Biochemist: The target is a CZB domain-containing protein from Oceanimonas, and the binder is a nanobody. The site is awkward: helices offer greasy side chains such as Phe89, Val94, Leu98 and Leu101, but Tyr29, Glu33, Gln102 and Glu105 sit among them, and a loop adds Gln35 and Phe37. A binder has to cover the nonpolar surface without stranding the polar groups. Numbering runs sequentially along each chain as shown.

Target sequence: MRQVIQRNAAVAFLEAVKLDHAVWKSDIYQRIEQQQFEQPVSTHTECRLGKWYYEGRGARLYSHLSSYRNLEGGHKRVHEQGALALTAFAAGEVEEGLACLQAMEAASLDVTRQLEALGGEAIDAA

Starting nanobody: DVQLVESGGGLVQAGGSLGLSCAASGTIFIIIVAGWYRQAPGKQREMVATSQIMGRINYADSAKGRFTISRDNAKNTVYLQMNSLKPEDTAVYYCNYEIFLPLGGLENYWGQGTQVTVSS

In silico complex, binder last:
Amino acid sequence: MRQVIQRNAAVAFLEAVKLDHAVWKSDIYQRIEQQQFEQPVSTHTECRLGKWYYEGRGARLYSHLSSYRNLEGGHKRVHEQGALALTAFAAGEVEEGLACLQAMEAASLDVTRQLEALGGEAIDAA
Amino acid sequence: DVQLVESGGGLVQAGGSLGLSCAASGTIFIIIVAGWYRQAPGKQREMVATSQIMGRINYADSAKGRFTISRDNAKNTVYLQMNSLKPEDTAVYYCNYEIFLPLGGLENYWGQGTQVTVSS
Repeated sequence: MRQVIQRNAAVAFLEAVKLDHAVWKSDIYQRIEQQQFEQPVSTHTECRLGKWYYEGRGARLYSHLSSYRNLEGGHKRVHEQGALALTAFAAGEVEEGLACLQAMEAASLDVTRQLEALGGEAIDAA
Repeated sequence: DVQLVESGGGLVQAGGSLGLSCAASGTIFIIIVAGWYRQAPGKQREMVATSQIMGRINYADSAKGRFTISRDNAKNTVYLQMNSLKPEDTAVYYCNYEIFLPLGGLENYWGQGTQVTVSS
């Protein structure tokens, strides 16, 4: 019973993180479209995934898994490239901004793949 | 999947005015450039007006002072107000959107065209 509840909670958390990042990226695009560049966006350590990864249950439960360890680079890149895209567009540097968005989306796909792999490893380990 | 719907074409007397619109619908996206192009019989398609996401607007020399491009972000719609029309403005007018797609990069979408005929 406890293992099934913990497993289901882990899967639900991973799906919530995917949604959080989709919402975060949507905010990047909306800010560009509306020319709203004044407010900071959250860094990779400040979001729900970052808190779970560095300060929370992720580090305690999953740090031995390769998909867990592979999350950090891509996750950091998503947040960094999104913030850089906003900086570039705010400066009128459209080509640089688009390159940052492309890098953000590539990193986001990598994070999604690692989260899905982690969900599978967590299910199998249980 | 993005669809462009043009409207507003027709027949008008020289010196008259006509407003074109082009509404974009489909998946959420960023429109980098919205523009109007035209093609007269026997000629190449040419740029009339473009509006870049950061506010830069460009007009062809033939359109300057007579045509105004604008957009309504709430409706995902771009407009071309054409004043002081001349018979030389007779053409099929096309809208074009250059759109950044998250996983596909930059792609161009074209409307089907709307006929503008200016009689002397």

Structural biologist: Everything we discuss, structures and outcomes alike, is computed; none of it has been measured. The starting design is the current lead. In its model, CDR1 and CDR3 meet Tyr29 and the Leu98 helix, while CDR2 covers Gln35, Phe37, Phe89 and Val94.

Biochemist: Take Ile53Gln in CDR2. The binder's Ile53 makes a backbone hydrogen bond to target Gln35. I'm tempted to drop this mutant from the panel. Would that mean missing a better binder?

Structural biologist: No, drop it; predicted binding declines. The Gln53 side chain hydrogen-bonds to the backbone of target Ile32 and rests on Phe89, but the bond to Gln35 is gone. Perhaps a polar side chain pays too much to sit beside nonpolar neighbors.

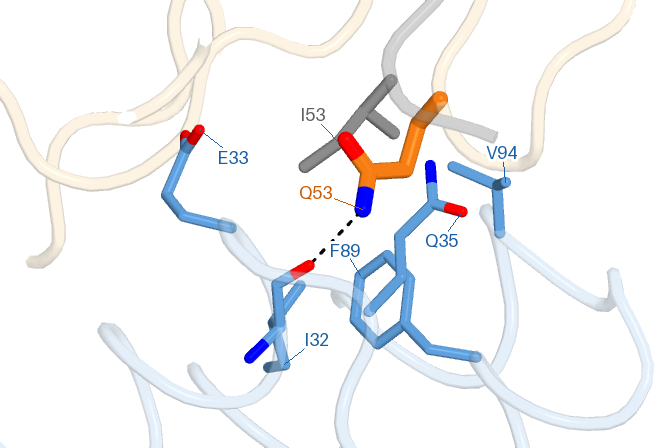
Close-up of Ile53Gln, old side chain gray and new one orange, with target residues Ile32, Glu33, Gln35, Phe89 and Val94 in blue. Dashes in these pictures mark polar contacts in a single prediction; a bond that most other predictions lack is treated as absent in the text.

Biochemist: Next is Ile30Ala in CDR1. Ile30 lies against target residues Tyr29 and Ile32. What's the effect on binding to the target?

Structural biologist: Negative, by prediction. Ala30 only grazes Glu33, and the whole pose shifts, with the binder's Ile53 now meeting target Ile32. The likely reason is size: alanine is too small to fill the space isoleucine held.

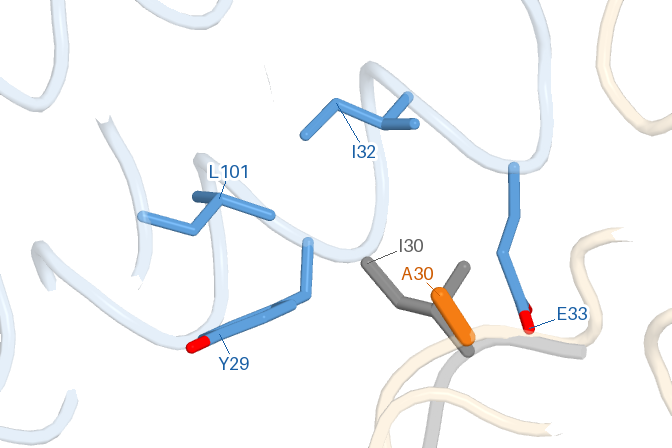
Close-up of Ile30Ala with target residues Tyr29, Ile32, Glu33 and Leu101.

Biochemist: Now Met54Trp in CDR2. Met54 covers target residues Gln35, Phe37, Phe89 and Val94. Assuming this mutant were built, would it beat the current lead at binding the target?

Structural biologist: Probably not; it is expected to fall short. Trp54 keeps Gln35, Phe37 and Phe89, adds target Ile32 along with a side-chain hydrogen bond to that residue's backbone, and loses Val94. Those contacts don't explain the decline; tryptophan's bulk may simply suit the spot poorly.

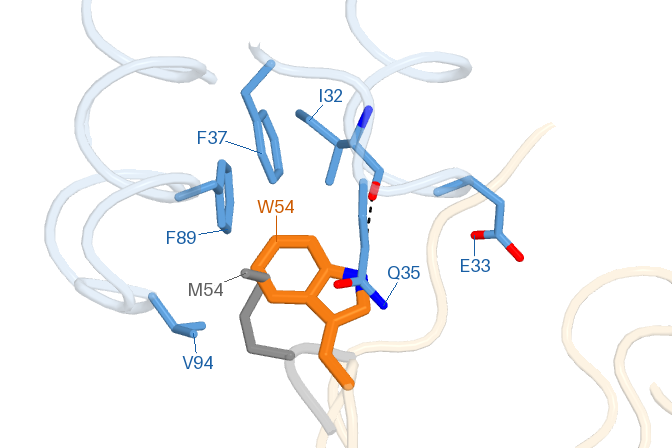
Close-up of Met54Trp with target residues Ile32, Glu33, Gln35, Phe37, Phe89 and Val94.

Biochemist: A triple mutant: Ile53Val+Met54Asp+Leu103Trp. Ile53 has its backbone bond to Gln35, Met54 its four-residue patch, and Leu103, in CDR3, only brushes target Glu105. I'm tempted to drop it from the panel. Would that mean missing a better binder?

Structural biologist: No, drop it; the predictions have it binding less well. Val53 keeps the backbone bond and adds target Ile32, and Trp103 spreads over Glu105, Ala106 and Leu109. Asp54, though, retains only a faint touch on Gln35. A charged group facing a mostly nonpolar patch is a plausible culprit, but the three changes aren't separated.

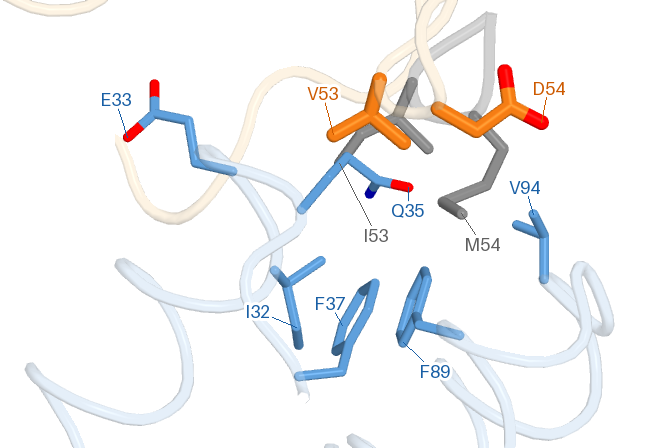
Close-up of Ile53Val and Met54Asp with target residues Ile32, Glu33, Gln35, Phe37, Phe89 and Val94.

Biochemist: Back to position 30, with Ile30Val. The isoleucine touches target Tyr29 and Ile32. What's the effect on binding?

Structural biologist: Neutral, as modelled, so the current lead stays as it was. Val30 still lies on Tyr29 but no longer reaches target Ile32. Valine is only slightly smaller and equally nonpolar, which may be why so little changes.

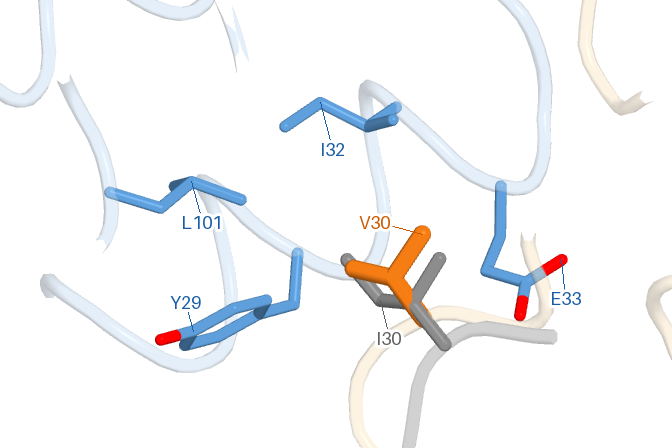
Close-up of Ile30Val with target residues Tyr29, Ile32, Glu33 and Leu101.

Biochemist: Then Met54Glu+Phe100Trp+Gly105Leu. Met54 covers its usual patch; Phe100, in CDR3, sits on target residues Tyr29, Leu98, Leu101 and Gln102; Gly105 just brushes Gln102. Assuming this mutant were built, would it beat the current lead?

Structural biologist: Probably not; it is predicted to fall short. Trp100 keeps all four of the phenylalanine's partners, but Glu54 holds only Val94, Leu105 finds no lasting contact, and the binder's Leu106 lets go of Leu98. A new hydrogen bond from Asn76 to Glu33 and a Leu103 contact with Leu109 don't compensate. The charge at 54 may hurt, though the changes came together.

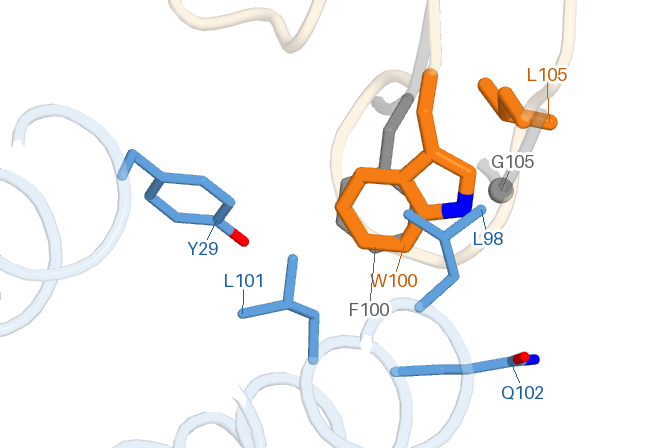
Close-up of Phe100Trp and Gly105Leu with target residues Tyr29, Leu98, Leu101 and Gln102.

Biochemist: Phe100Pro replaces that same phenylalanine, which touches Tyr29, Leu98, Leu101 and Gln102. I'm tempted to drop it from the panel. Would that mean missing a better binder?

Structural biologist: No, drop it; predicted binding falls sharply. The model can't place the mutant on the target with any confidence, so there are no new contacts to read. Losing the broad aromatic ring is the likeliest reason.

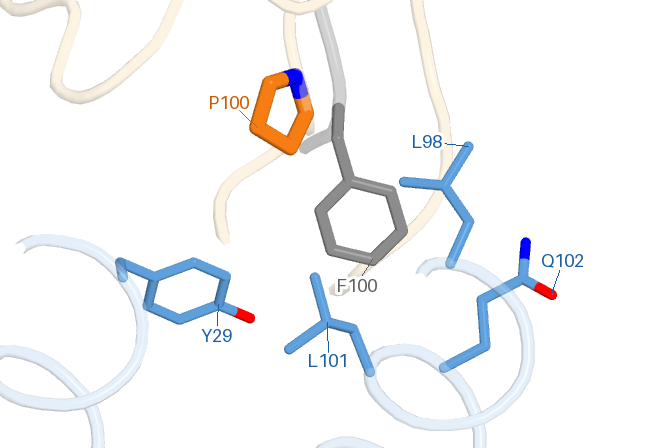
Close-up of Phe100Pro, laid onto the earlier design's pose, with target residues Tyr29, Leu98, Leu101 and Gln102.

Biochemist: Phe29Ile, in CDR1. Phe29 has no lasting contact with the target. What's the effect on binding?

Structural biologist: Positive, by prediction, so Phe29Ile is carried forward into the current lead. Ile29 now rests on target Tyr29, and the binder's Gln52 picks up Val94. A more compact nonpolar side chain may fit better beside that tyrosine.

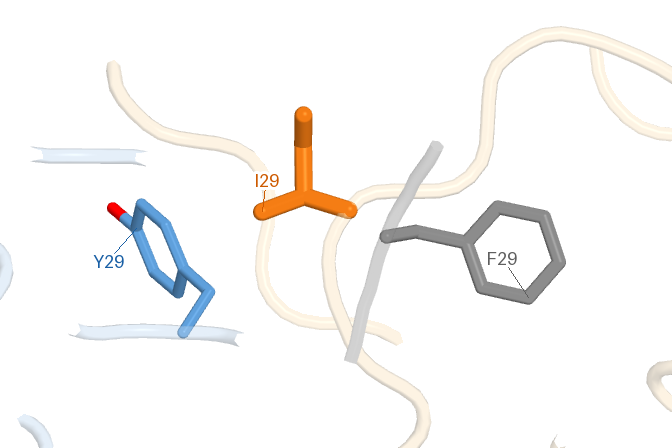
Close-up of Phe29Ile with target residue Tyr29.

Biochemist: On that new background, Ile53His. Ile53 still offers its backbone hydrogen bond to Gln35. Assuming this mutant were built, would it beat the current lead?

Structural biologist: Probably not; it is predicted to fall far short. No trustworthy pose emerges, so contacts can't tell us why. Histidine is much more polar than isoleucine, which may not suit the nonpolar surroundings.

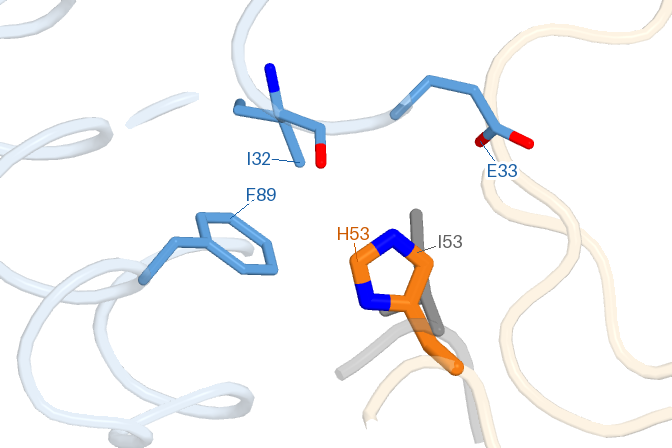
Close-up of Ile53His with target residues Ile32, Glu33 and Phe89.

Biochemist: Phe100Thr, again replacing the residue that covers Tyr29, Leu98, Leu101 and Gln102. I'm tempted to drop it from the panel. Would that mean missing a better binder?

Structural biologist: No, drop it; a large loss is predicted. Here too the model gives no dependable placement. Threonine is small and partly polar, so it probably can't replace the nonpolar surface of the ring.

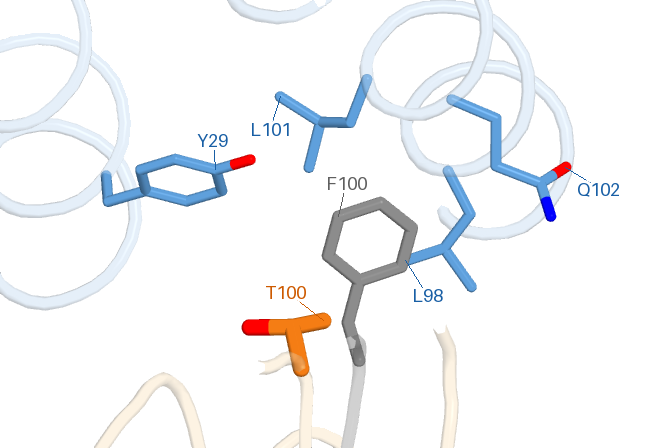
Close-up of Phe100Thr, laid onto the earlier design's pose, with target residues Tyr29, Leu98, Leu101 and Gln102.

Biochemist: Ile29Arg+Ile30Thr+Gln52His. Ile29 rests on target Tyr29, Ile30 on Tyr29 and Ile32, and Gln52 on Val94. What's the effect on binding?

Structural biologist: Negative, as computed. Arg29 stays on Tyr29 and forms a salt bridge with Glu105, but it also sits near Lys25, another positive charge. Thr30 and His52 make only faint contacts, and Met54 trades its packing on Gln35 for a backbone hydrogen bond to it. The lost nonpolar contact at 30 may matter, but the trio can't be untangled.

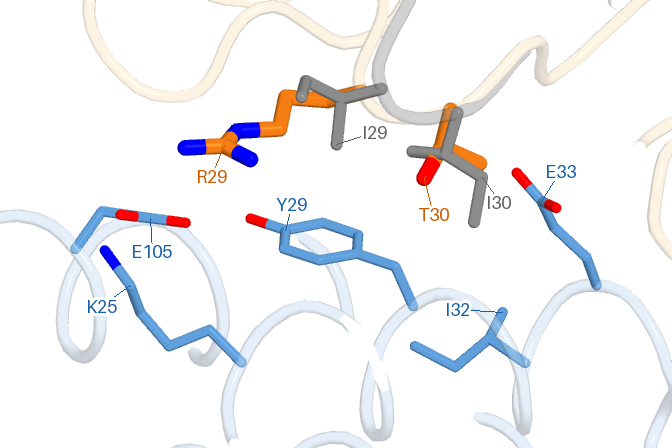
Close-up of Ile29Arg and Ile30Thr with target residues Lys25, Tyr29, Ile32, Glu33 and Glu105.

Biochemist: Gln52Ile+Phe100Gln+Leu103Phe. Gln52 touches Val94, Phe100 its four partners, and Leu103 target Leu109. Assuming this mutant were built, would it beat the current lead?

Structural biologist: Probably not; the predictions put it far behind. There is no reliable pose, so no contacts to compare. Replacing the aromatic ring at 100 with a polar chain is a reasonable suspect, but not an isolated one.

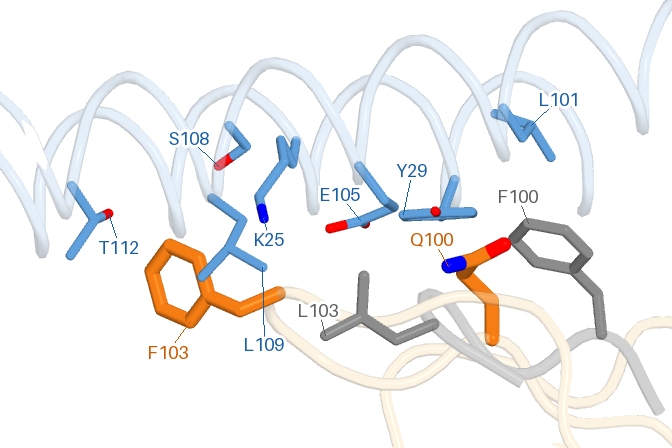
Close-up of Phe100Gln and Leu103Phe with target residues Lys25, Tyr29, Leu101, Glu105, Ser108, Leu109 and Thr112.

Biochemist: Ile53Val+Met54Leu+Leu101Ile. Ile53 has the backbone bond to Gln35, Met54 covers Gln35, Phe37, Phe89 and Val94, and the binder's Leu101 has no lasting contact. I'm tempted to drop it from the panel. Would that mean missing a better binder?

Structural biologist: Yes, keep it; it is predicted to bind better, and all three changes join the current lead. Leu54 covers Gln35, Phe89, Gly92 and Val94 and takes up a backbone hydrogen bond to Gln35. Val53 and Ile101 touch the target only lightly, Leu103 gains Ala106, and Gln52 loses Val94. Leucine seems to suit the patch at 54, though the credit can't be divided.

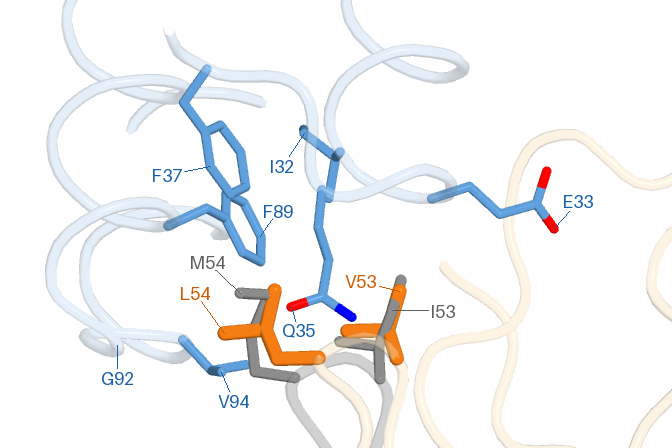
Close-up of Ile53Val and Met54Leu with target residues Ile32, Glu33, Gln35, Phe37, Phe89, Gly92 and Val94.

Biochemist: Leu54Ser+Ile101Trp+Gly105Asp. Leu54 has the contacts you just listed, while Ile101 and Gly105 each brush target Gln102. What's the effect on binding?

Structural biologist: Negative, and strongly so by prediction. Ser54 barely meets Gln35, Gly92 and Val94, and neither Trp101 nor Asp105 holds a steady contact. Val53 gains Phe89 and Gly104 a backbone hydrogen bond to Gln102, but Leu103 loses Leu109. Serine is probably too small and polar for position 54, with the other two changes possibly contributing.

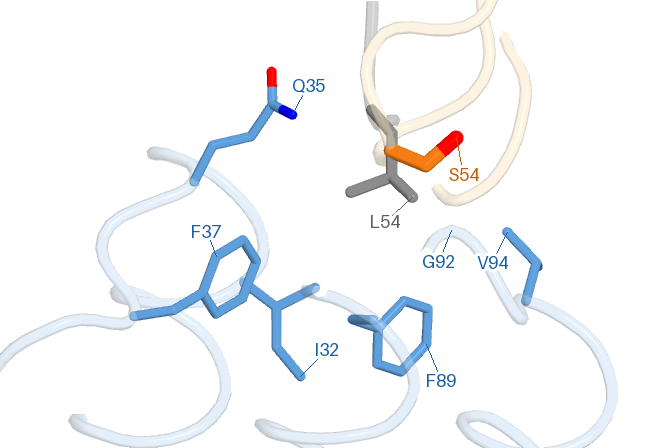
Close-up of Leu54Ser with target residues Ile32, Gln35, Phe37, Phe89, Gly92 and Val94.

Biochemist: Ile29Thr+Phe100Ile+Pro102Leu. Ile29 touches Tyr29, Phe100 its four partners, and Pro102 target Glu105. Assuming this mutant were built, would it beat the current lead?

Structural biologist: Probably not; it is expected to fall far short. Thr29 keeps Tyr29, but Ile100 retains only Tyr29 and the target's Leu101, Leu102 has no steady partner, and Leu103 loses Glu105, Ala106 and Leu109. Isoleucine likely covers less surface than the aromatic ring, though three changes share the blame.

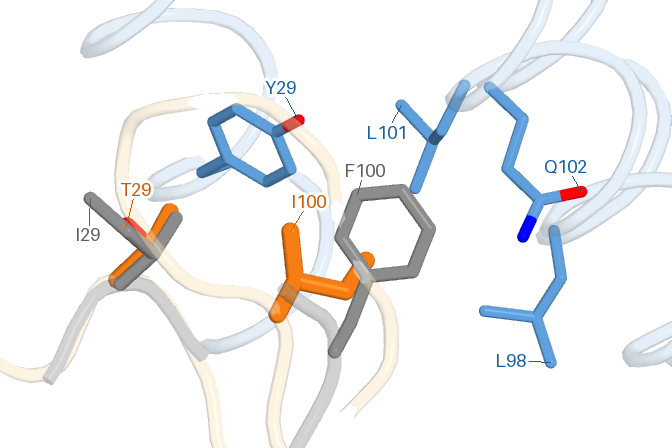
Close-up of Phe100Ile and Ile29Thr with target residues Tyr29, Leu98, Leu101 and Gln102.

Biochemist: Ile30Leu. In the current lead, Ile30 touches target residues Tyr29, Ile32 and Glu33. I'm tempted to drop it from the panel. Would that mean missing a better binder?

Structural biologist: Yes, keep it; predicted binding improves, and Leu30 enters the current lead. It meets the same three residues, while Ile101 gains a backbone hydrogen bond to Gln102. The contacts explain little of the gain; leucine's different shape may simply fit better.

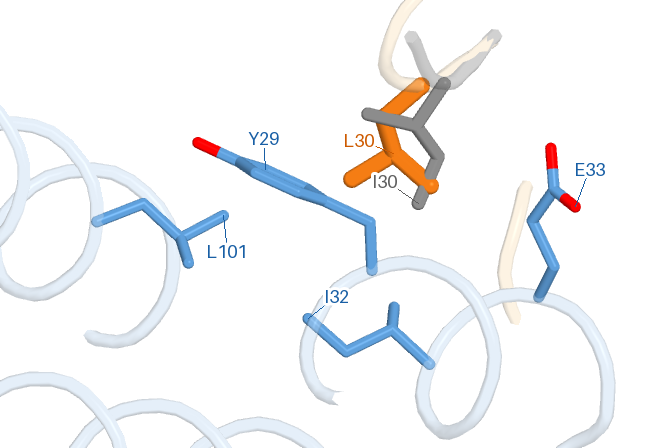
Close-up of Ile30Leu with target residues Tyr29, Ile32, Glu33 and Leu101.

Biochemist: And Leu30Met, where the leucine touches Tyr29, Ile32 and Glu33. What's the effect on binding?

Structural biologist: Neutral, by prediction, so the current lead keeps Leu30. Met30 touches the same three residues. The two side chains are similar in size and both nonpolar, which fits the tie.

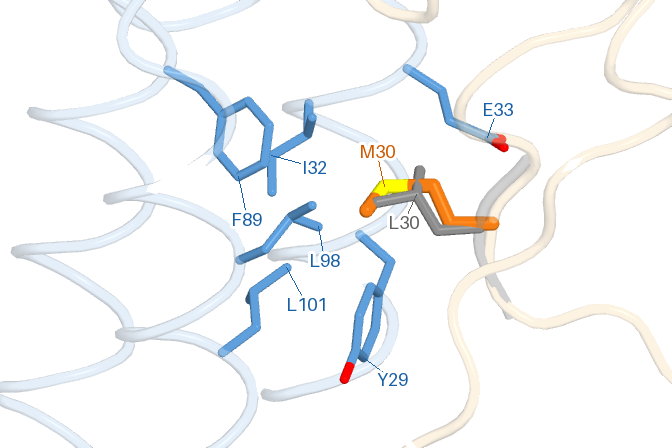
Close-up of Leu30Met with target residues Tyr29, Ile32, Glu33, Phe89, Leu98 and Leu101.

Biochemist: So which design is the overall best, and what does it carry?

Structural biologist: The one with Phe29Ile, Ile30Leu, Ile53Val, Met54Leu and Leu101Ile, predicted to bind far better than the starting design.

Best design: DVQLVESGGGLVQAGGSLGLSCAASGTIILIIVAGWYRQAPGKQREMVATSQVLGRINYADSAKGRFTISRDNAKNTVYLQMNSLKPEDTAVYYCNYEIFIPLGGLENYWGQGTQVTVSS

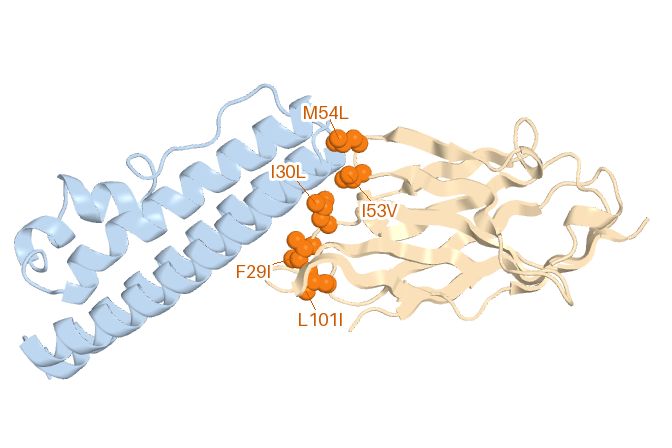
The whole final complex, target pale blue and binder pale orange, with the side chains that differ from the start as orange spheres.

Biochemist: What does this target want from a binder?

Structural biologist: The predictions favor a nonpolar surface carried by all three CDRs. Position 100 matters most clearly: keep phenylalanine over Tyr29, Leu98, Leu101 and Gln102. Proline and threonine alone are each predicted to cost a great deal; tryptophan, glutamine and isoleucine appear only in losing combinations.

At 30, choose a fair-sized aliphatic chain or methionine. Leucine is favored, methionine matches it, valine matches isoleucine, and alanine is too small. At 29, isoleucine beats phenylalanine beside Tyr29; arginine and threonine were tried only in losing groups.

Biochemist: And CDR2?

Structural biologist: At 54, leucine or methionine suits the patch around Gln35, Phe89 and Val94. Tryptophan alone is predicted to be worse, and aspartate, glutamate and serine all sit in losing combinations, so avoiding charge or small polar groups there is sensible but not proven. At 53, stay nonpolar: glutamine and histidine each lose alone, while valine appears in both a winning and a losing group.

The rest of CDR3 helps too, with Pro102 on Glu105, Leu103 on Glu105 and Ala106, and Leu106 on Leu98. In CDR1, Ile32 also meets Leu98. Ile32 and Leu106 were never varied, so their importance is inferred from contacts alone. And a new polar contact is no guarantee: Gln53's hydrogen bond and Arg29's salt bridge both came with weaker predicted binding.